Tuning a minibinder against a bacterial PIN domain protein

A leucine on one of the target's helices lies in the middle of the binding site, where side chains from the binder's second and third helices meet over it. The target is a bacterial PIN domain-containing protein, and the binder is a 78-residue helical minibinder. Nothing here is measured: the structures are predicted, and each change is judged by the model's score for the interface.

Target sequence: MILLDTHVWLWLLHNPSQLSEKARVAISTEEDRDGLLVSAISVWEVSVKASLGKLDIPLPIDEWYQLAKSHSGIIIEPLDPLDAIASSLLPEPFHKDPADRILVAISRRYQIPLVTCDAKILNYPHVETIW

Starting binder sequence: SKEFAEFILEVVEEMEEEGKELTAQALLKRLKEDFMDSPEFIRLLMQVLYLIKQSRKKGLSNEEIFKKVKEFLKEKMQ

Predicted structure:
Amino acid sequence: MILLDTHVWLWLLHNPSQLSEKARVAISTEEDRDGLLVSAISVWEVSVKASLGKLDIPLPIDEWYQLAKSHSGIIIEPLDPLDAIASSLLPEPFHKDPADRILVAISRRYQIPLVTCDAKILNYPHVETIW
Amino acid sequence: SKEFAEFILEVVEEMEEEGKELTAQALLKRLKEDFMDSPEFIRLLMQVLYLIKQSRKKGLSNEEIFKKVKEFLKEKMQ
């Protein structure tokens, strides 16, 4: 099982040529095994950014989400309160962005890689990443 | 797969022959639900819908959008 960050999830759905070869191989491998984990925090991030005009999606958010969640291999992870707490207790220093901290906390709890191209996460020594 | 790309291409060509405007919502409405449980179909569909959205945002004409979408689907059939 692997965890996708928000951008990797969007590229997988909309524009997979933007994914690194390593990310594509990992996604192709895991979608037929234990699956591709996507956090509810990434759903929130898409919804907020789309409503502010900061992110383009091809459909209204409700219709977009029904398609995005309905393909097999994707597992939507509800926000666990313990992951929310753990996000504030991550070994410092780390980036302050709440979404990034929650994704790292989830990755650490499940002991699964986080697929991300974010340099701040890639340089964080307390999470396993793929890119 | 070839089959999914071929199916979407047929629907797009029908919309073009009918003189329809190619929008993400219009295409989605015309597609059958038979393939909606296939991750391969959903990924292809989402890429096509995104291509339409981005092309309209860039100000491409309806004719240019039809051409661009058909070219994309034909490449997926190779």
């Amino acid at each position: 099982m692997i965890l996708l960050d928000t951008h990797v999830w969007l590229w997988l759905l909309h524009n997979p040529s933007q994914l690194s070869e390593k990310a594509r191989v990992a996604i192709s491998t895991e979608e037929d095994r234990d699956g591709l984990l996507v956090s509810a925090i990434s759903v929130w991030e898409v919804s907020v950014k789309a409503s502010l005009g900061k992110l383009d999606i091809p459909l209204p958010i409700d219709e977009w989400y029904q398609l995005a969640k309905s393909h097999s291999g994707i597992i939507i992870e509800p926000l666990d309160p313990l992951d929310a707490i753990a996000s504030s207790l991550l070994p410092e220093p780390f980036h302050k962005d709440p979404a990034d901290r929650i994704l790292v906390a989830i990755s650490r709890r499940y002991q699964i890689p986080l697929v991300t191209c974010d340099a701040k996460i890639l340089n964080y020594p307390h999470v396993e990443t793929i890119w | 797969s070839k089959e999914f790309a071929e199916f979407i291409l047929e629907v797009v060509e029908e919309m073009e022959e009918e003189g329809k405007e190619l929008t993400a919502q219009a295409l989605l409405k015309r597609l059958k639900e038979d393939f909606m449980d296939s991750p391969e179909f959903i990924r292809l569909l989402m890429q096509v819908l995104y291509l339409i959205k981005q092309s309209r945002k860039k100000g491409l004409s309806n004719e240019e959008i039809f051409k661009k979408v058909k070219e994309f689907l034909k490449e997926k059939m190779q």

The leucine is target L67, and in the starting model binder L28, I42 and M46 rest against it. Binder helix 3 runs the length of the site, from target E31, H71 and S72 at one end, past L13, H14 and W64, to the loop spanning D56 to P60. Binder helix 2 also meets that loop, along with target E63. Each step makes a pair of mutations in the running best, so an outcome belongs to the pair and any division of credit is an inference.

Step 1 makes Q47->L and Y50->S in binder helix 3, and predicted binding is weaker than for the starting design. Q47 lies against target H14 and P16, while the leucine reaches only H14. Y50 also leans on H14, but the serine only grazes H14 and P58. Removing the large ring probably leaves this edge of the site poorly covered, and new contacts elsewhere, including a hydrogen bond from the binder's M36 backbone to target S70, do not compensate. The start remains the running best.

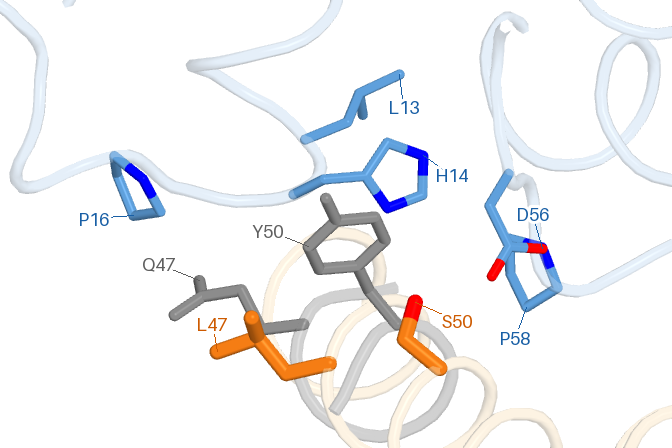
Q47->L and Y50->S, with old side chains in gray, new ones in orange and target L13, H14, P16, D56 and P58 in blue. Only one of the repeated predictions is pictured each time, with dashes for its possible hydrogen bonds; the description keeps to bonds found in a majority of the models.

Step 2 tries P39->H with I42->S, giving a far poorer predicted binder. Near the beginning of helix 3, P39 sits against target H71 and S72, and I42 covers L67. The model cannot place the variant reliably, so there are no new contacts to read. A small polar serine is plausibly a poor partner for the leucine, though replacing the compact proline may also matter. Neither mutation is kept.

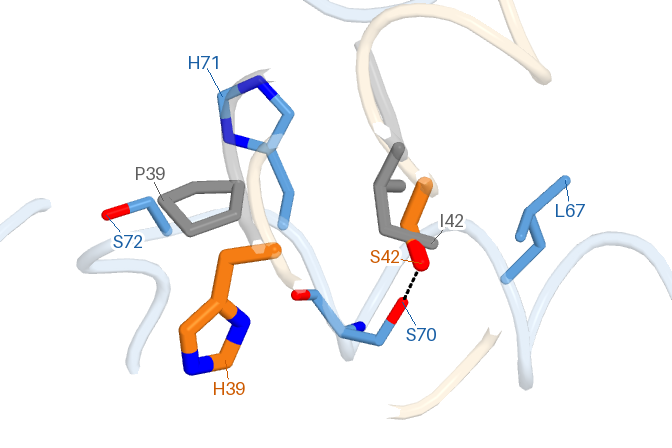
P39->H and I42->S beside target L67, S70, H71 and S72.

With R43->N and M46->R in step 3, predicted affinity falls sharply. In the running best, R43 forms a salt bridge with target E31, and M46 reaches from mid-helix in among L13, H14, W64 and L67. The variant's position is uncertain, but the chemistry suggests a cost for each mutation: asparagine is short and uncharged, and arginine brings a charge to a largely hydrophobic patch. The pair is dropped.

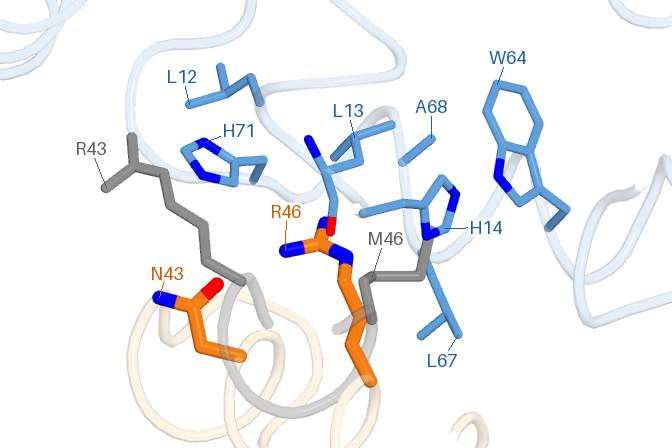
M46->R and R43->N, with target L13, H14, W64, L67 and H71 among the residues drawn.

Step 4 combines I42->Q and Q47->W, and the result is far inferior by the score. The original residues touch target L67 and the H14 and P16 edge, respectively, and no dependable arrangement emerges for their replacements. As in step 2, a polar residue takes the place of I42, which hints that L67 needs a nonpolar neighbor. The bulk of tryptophan could be a separate problem.

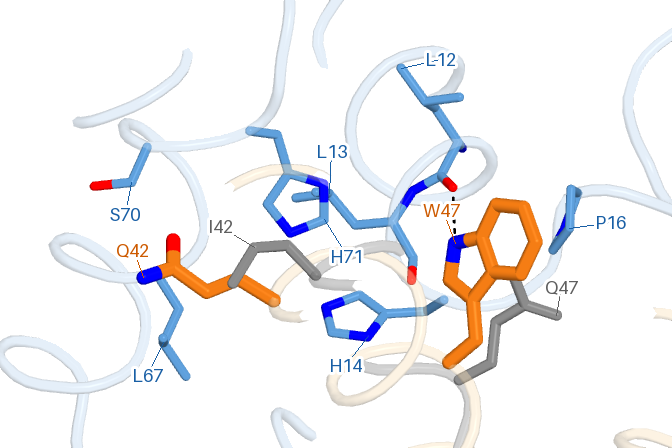
Q47->W and I42->Q near target H14, P16, L67, S70 and H71.

Step 5, again from the starting design, brings in Q47->N and Y50->H, a pair predicted to be very harmful. The shorter amide loses target P16 and hardly reaches H14. The histidine gives up the tyrosine's contact with H14 and only skims D56 and P58. Binder M46 also loses target L13, while backbone hydrogen bonds appear at S70 and S72. The pattern echoes step 1 and suggests that gains at the S72 end cannot replace coverage around H14.

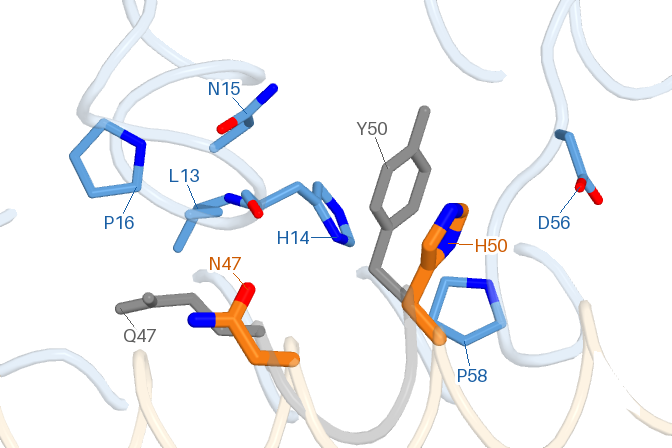
Y50->H and Q47->N shown with target H14, N15, P16, D56 and P58.

In step 6, L28->K in helix 2 and L49->I in helix 3 weaken predicted binding. Both keep their partners: the lysine lies on target L59 and L67, and the isoleucine on P58 and L59. Binder Q25 loses target P60, but otherwise the contacts explain little. A charge beside the target's leucines, or a beta-branched residue in the helix, may carry a cost. The running best is unchanged.

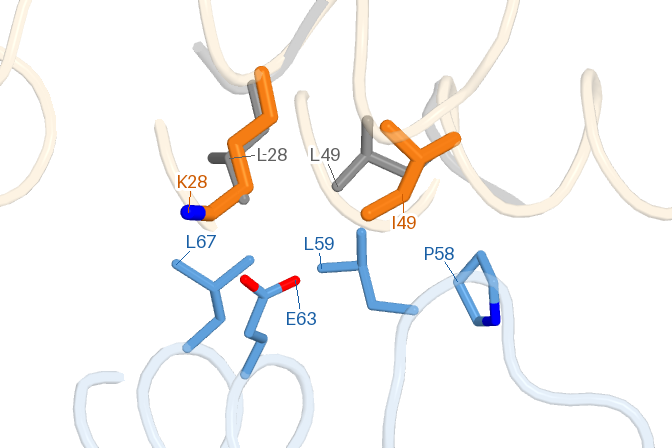
L49->I and L28->K next to target P58, L59, E63 and L67.

Step 7 makes A24->L and P39->T, and predicted binding is much weaker. Locally little seems amiss, since the leucine touches target P58 as the alanine does, and the threonine keeps H71 and S72 while adding a hydrogen bond to the S72 backbone. Elsewhere, binder Q25 loses both target P60 and its hydrogen bond to E63, and M46 loses L13. One reading is that the larger residue at 24 pushes helix 2 out of position. Both mutations are discarded.

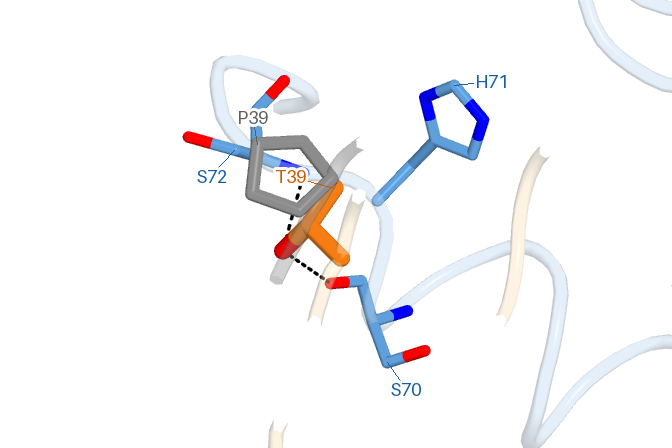
P39->T alongside target S70, H71 and S72.

Step 8 tries R43->K with K53->H, both in helix 3, and predicted affinity rises. The lysine at 43 preserves the salt bridge to target E31 and also lies against H71. Where K53 touches only target P58, the histidine fits against D56, I57 and P58 and forms a hydrogen bond to D56. A compact ring may suit this loop better than a flexible chain, though either mutation could account for the gain. It comes even though binder L49 loses target L59 and binder E40 now sits near the similarly charged target E31. This variant becomes the running best.

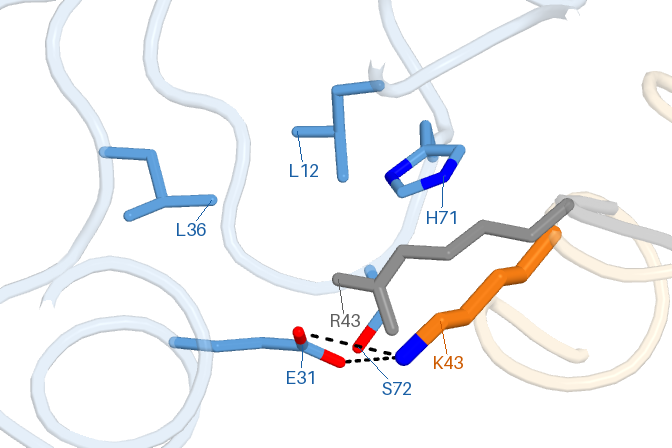
R43->K with target L12, E31, H71 and S72.

Step 9 adds L49->R and Y50->N to that design, which makes it a far poorer predicted binder. L49 rests on target P58 and Y50 on H14, but the model finds no trustworthy placement once they are replaced. Trading both for strongly polar side chains probably removes the nonpolar surface that this stretch of helix 3 presents to the target. The step 8 design stands.

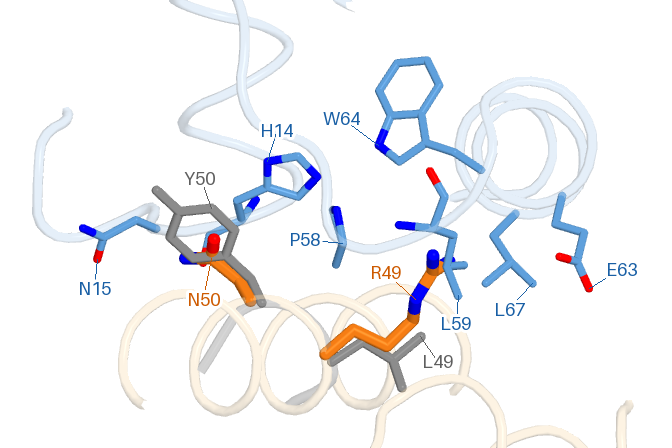
L49->R and Y50->N, laid onto the earlier design's pose, with target H14, N15, P58, L59 and W64.

Step 10 pairs M36->L with Y50->L and is inferior by the score. M36, in the loop before helix 3, only brushes target L67, and its replacement has no consistent partner. L50 still touches target H14, though it cannot offer the histidine an aromatic face. Binder I42 also slips off target L67 and S70 as binder F35 comes onto L67. Either the lost ring or this repacking could be responsible, and neither mutation is carried forward.

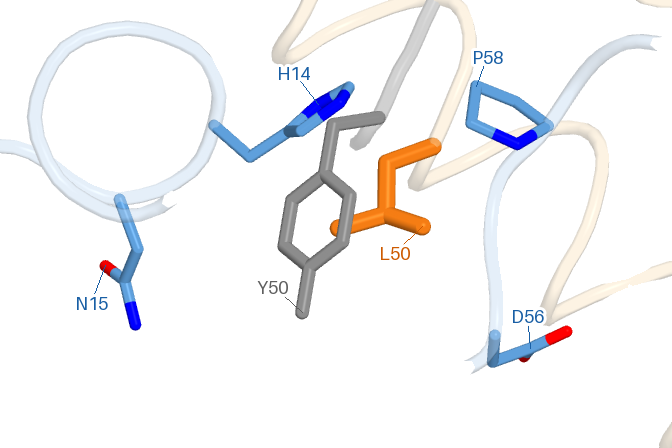
Y50->L near target H14, N15, D56 and P58.

After L28->V and K43->F in step 11, predicted affinity falls steeply. The shorter valine keeps target L59 but no longer reaches L67. The phenylalanine lies against target L12 and H71, at the price of the salt bridge to E31. The added aromatic packing apparently cannot make up for a lost charge pair and thinner cover on L67, so the pair is set aside.

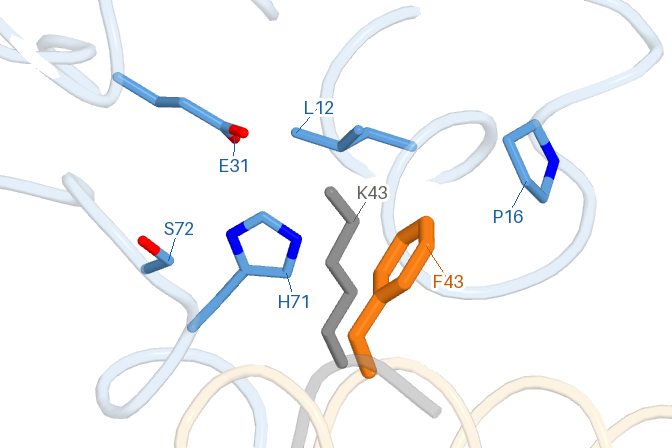
K43->F among target L12, P16, E31, H71 and S72.

Step 12 introduces P39->S and M46->V, together predicted to be strongly harmful. The serine stays on target S72 and adds a hydrogen bond to its backbone. In the running best, M46 spans target L13, W64, L67 and A68, whereas valine reaches only L13 and L67, and binder I42 loses L67 as well. The likeliest explanation is that this hydrophobic recess needs the length of methionine.

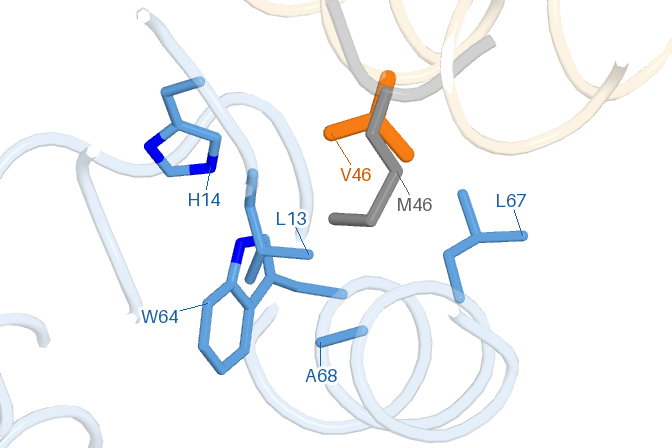
M46->V facing target L13, H14, W64, L67 and A68.

Step 13, still built on the step 8 design, makes A24->R and Q47->M, and predicted binding is far weaker. The methionine keeps the glutamine's contact with target P16. The arginine remains on P58 and gains a hydrogen bond to its backbone, yet binder Q25 loses target P60 and binder L28 loses L67. As in step 7, enlarging position 24 goes with losses along helix 2, suggesting that alanine lets this helix sit close.

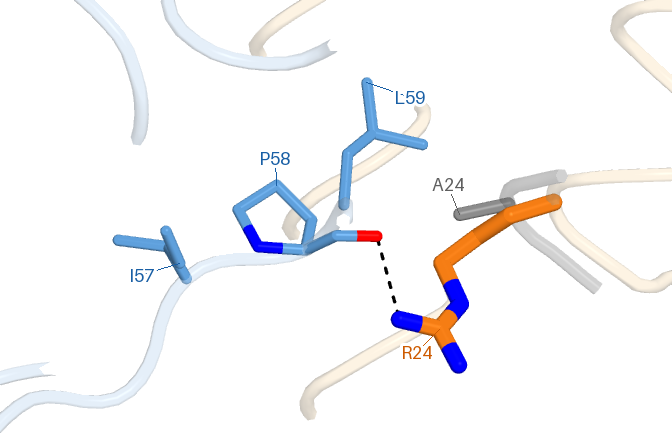
A24->R beside target I57, P58 and L59.

A24->K and L49->Q, in step 14, leave the design far inferior by the score. Both original residues touch target P58, and the variant cannot be positioned with confidence. A proline ring offers a nonpolar surface, so surrounding it with a lysine and an amide is plausibly a poor match. Both mutations are left behind.

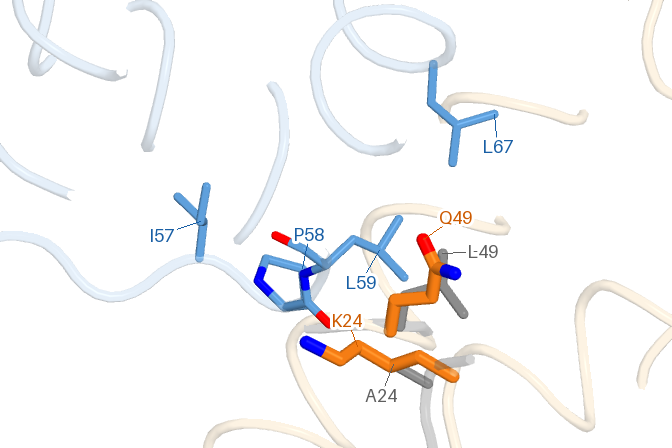
A24->K and L49->Q, overlaid on the earlier design's pose, with target I57, P58, L59 and L67.

Step 15 combines E40->K and Q54->M, near opposite ends of helix 3, and yields a better predicted binder. E40 forms a hydrogen bond to target S72 but holds its negative charge near E31 and D32. The lysine forms salt bridges with both acids instead. At position 54, a hydrogen bond to target D56 gives way to packing against it, and binder H53 loses its hold on D56. Binder P39 gains a backbone-to-backbone hydrogen bond with target S72, which K43 now touches too. Turning repulsion into attraction is the simplest explanation, although the share due to M54 is unknown. This variant is the new running best.

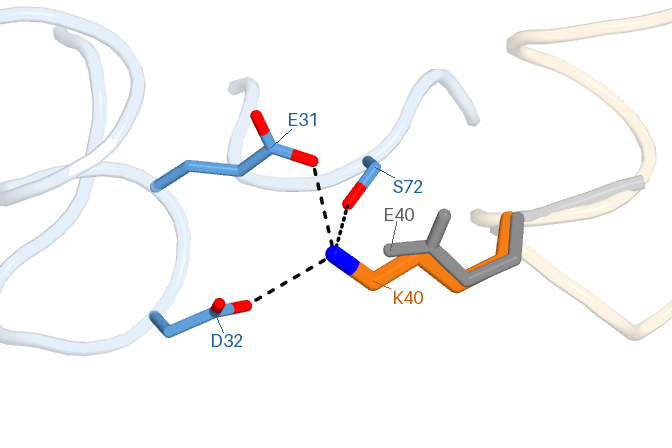
E40->K with target E31, D32 and S72.

Step 16 tries L28->I and I42->M, and predicted affinity falls a long way. L28 sits against target L59 and L67, which its isomer scarcely reaches. I42 covers target L67, S70 and H71, while the methionine keeps only L67. Binder M46 picks up target H14, but the Q25 hydrogen bond to E63, the P39 backbone bond to S72 and the K40 salt bridge to E31 all disappear. Both replacements are hydrophobic, so shape appears to matter here as well. Neither is kept.

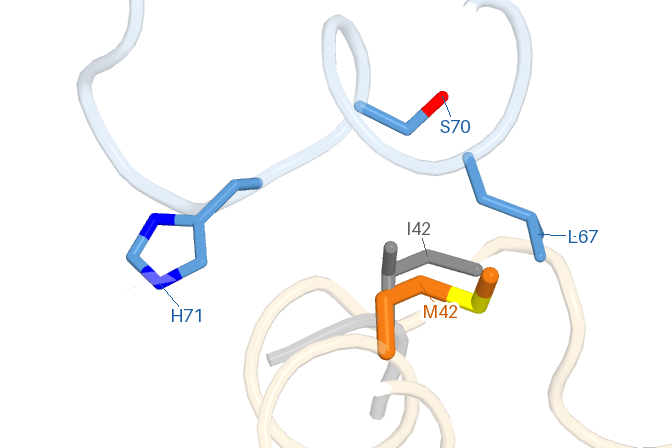
I42->M against target L67, S70 and H71.

The best design overall is that of step 15, carrying E40->K, R43->K, K53->H and Q54->M. Its predicted binding is far stronger than that of the start, and its interface is modelled with confidence.

Final binder sequence: SKEFAEFILEVVEEMEEEGKELTAQALLKRLKEDFMDSPKFIKLLMQVLYLIHMSRKKGLSNEEIFKKVKEFLKEKMQ

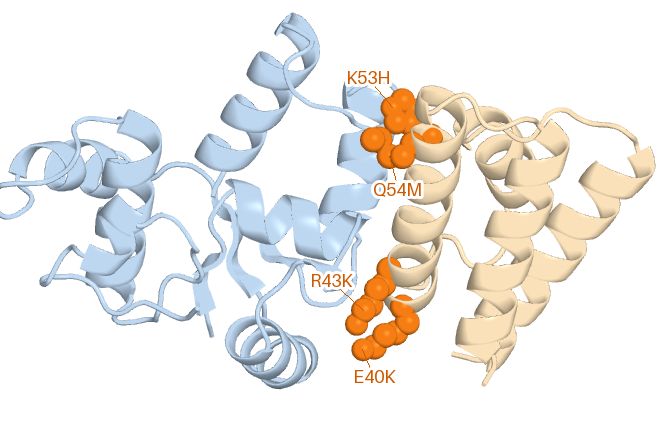
The whole final complex, with the target in pale blue, the binder in pale orange and the side chains that differ from the start as orange spheres.

The predictions favor a binder with a closely fitted hydrophobic center over target L67: leucine at 28, isoleucine at 42 and a long methionine at 46 that also reaches L13, W64 and A68. Beside target P58 they favor a small alanine at 24 and leucine at 49, with binder Q25 hydrogen bonding to target E63. Binder Q47 and Y50 cover target P16 and H14, and P39 sits against S72. Because the mutations come in pairs, each individual preference is an inference.

The predicted gains lie at the ends of the site. Lysines at binder positions 40 and 43 face the acidic patch of target E31 and D32, while H53, M54 and K57 line the target loop from D56 to P58, with K57 forming a salt bridge to D56. The predictions argue against an acid facing E31 and D32, an uncharged residue at 43, bulk at 24, a smaller side chain at 50, and polar, shortened or reshaped residues in the hydrophobic center. They also give no reason to trade established packing for an extra hydrogen bond at the rim.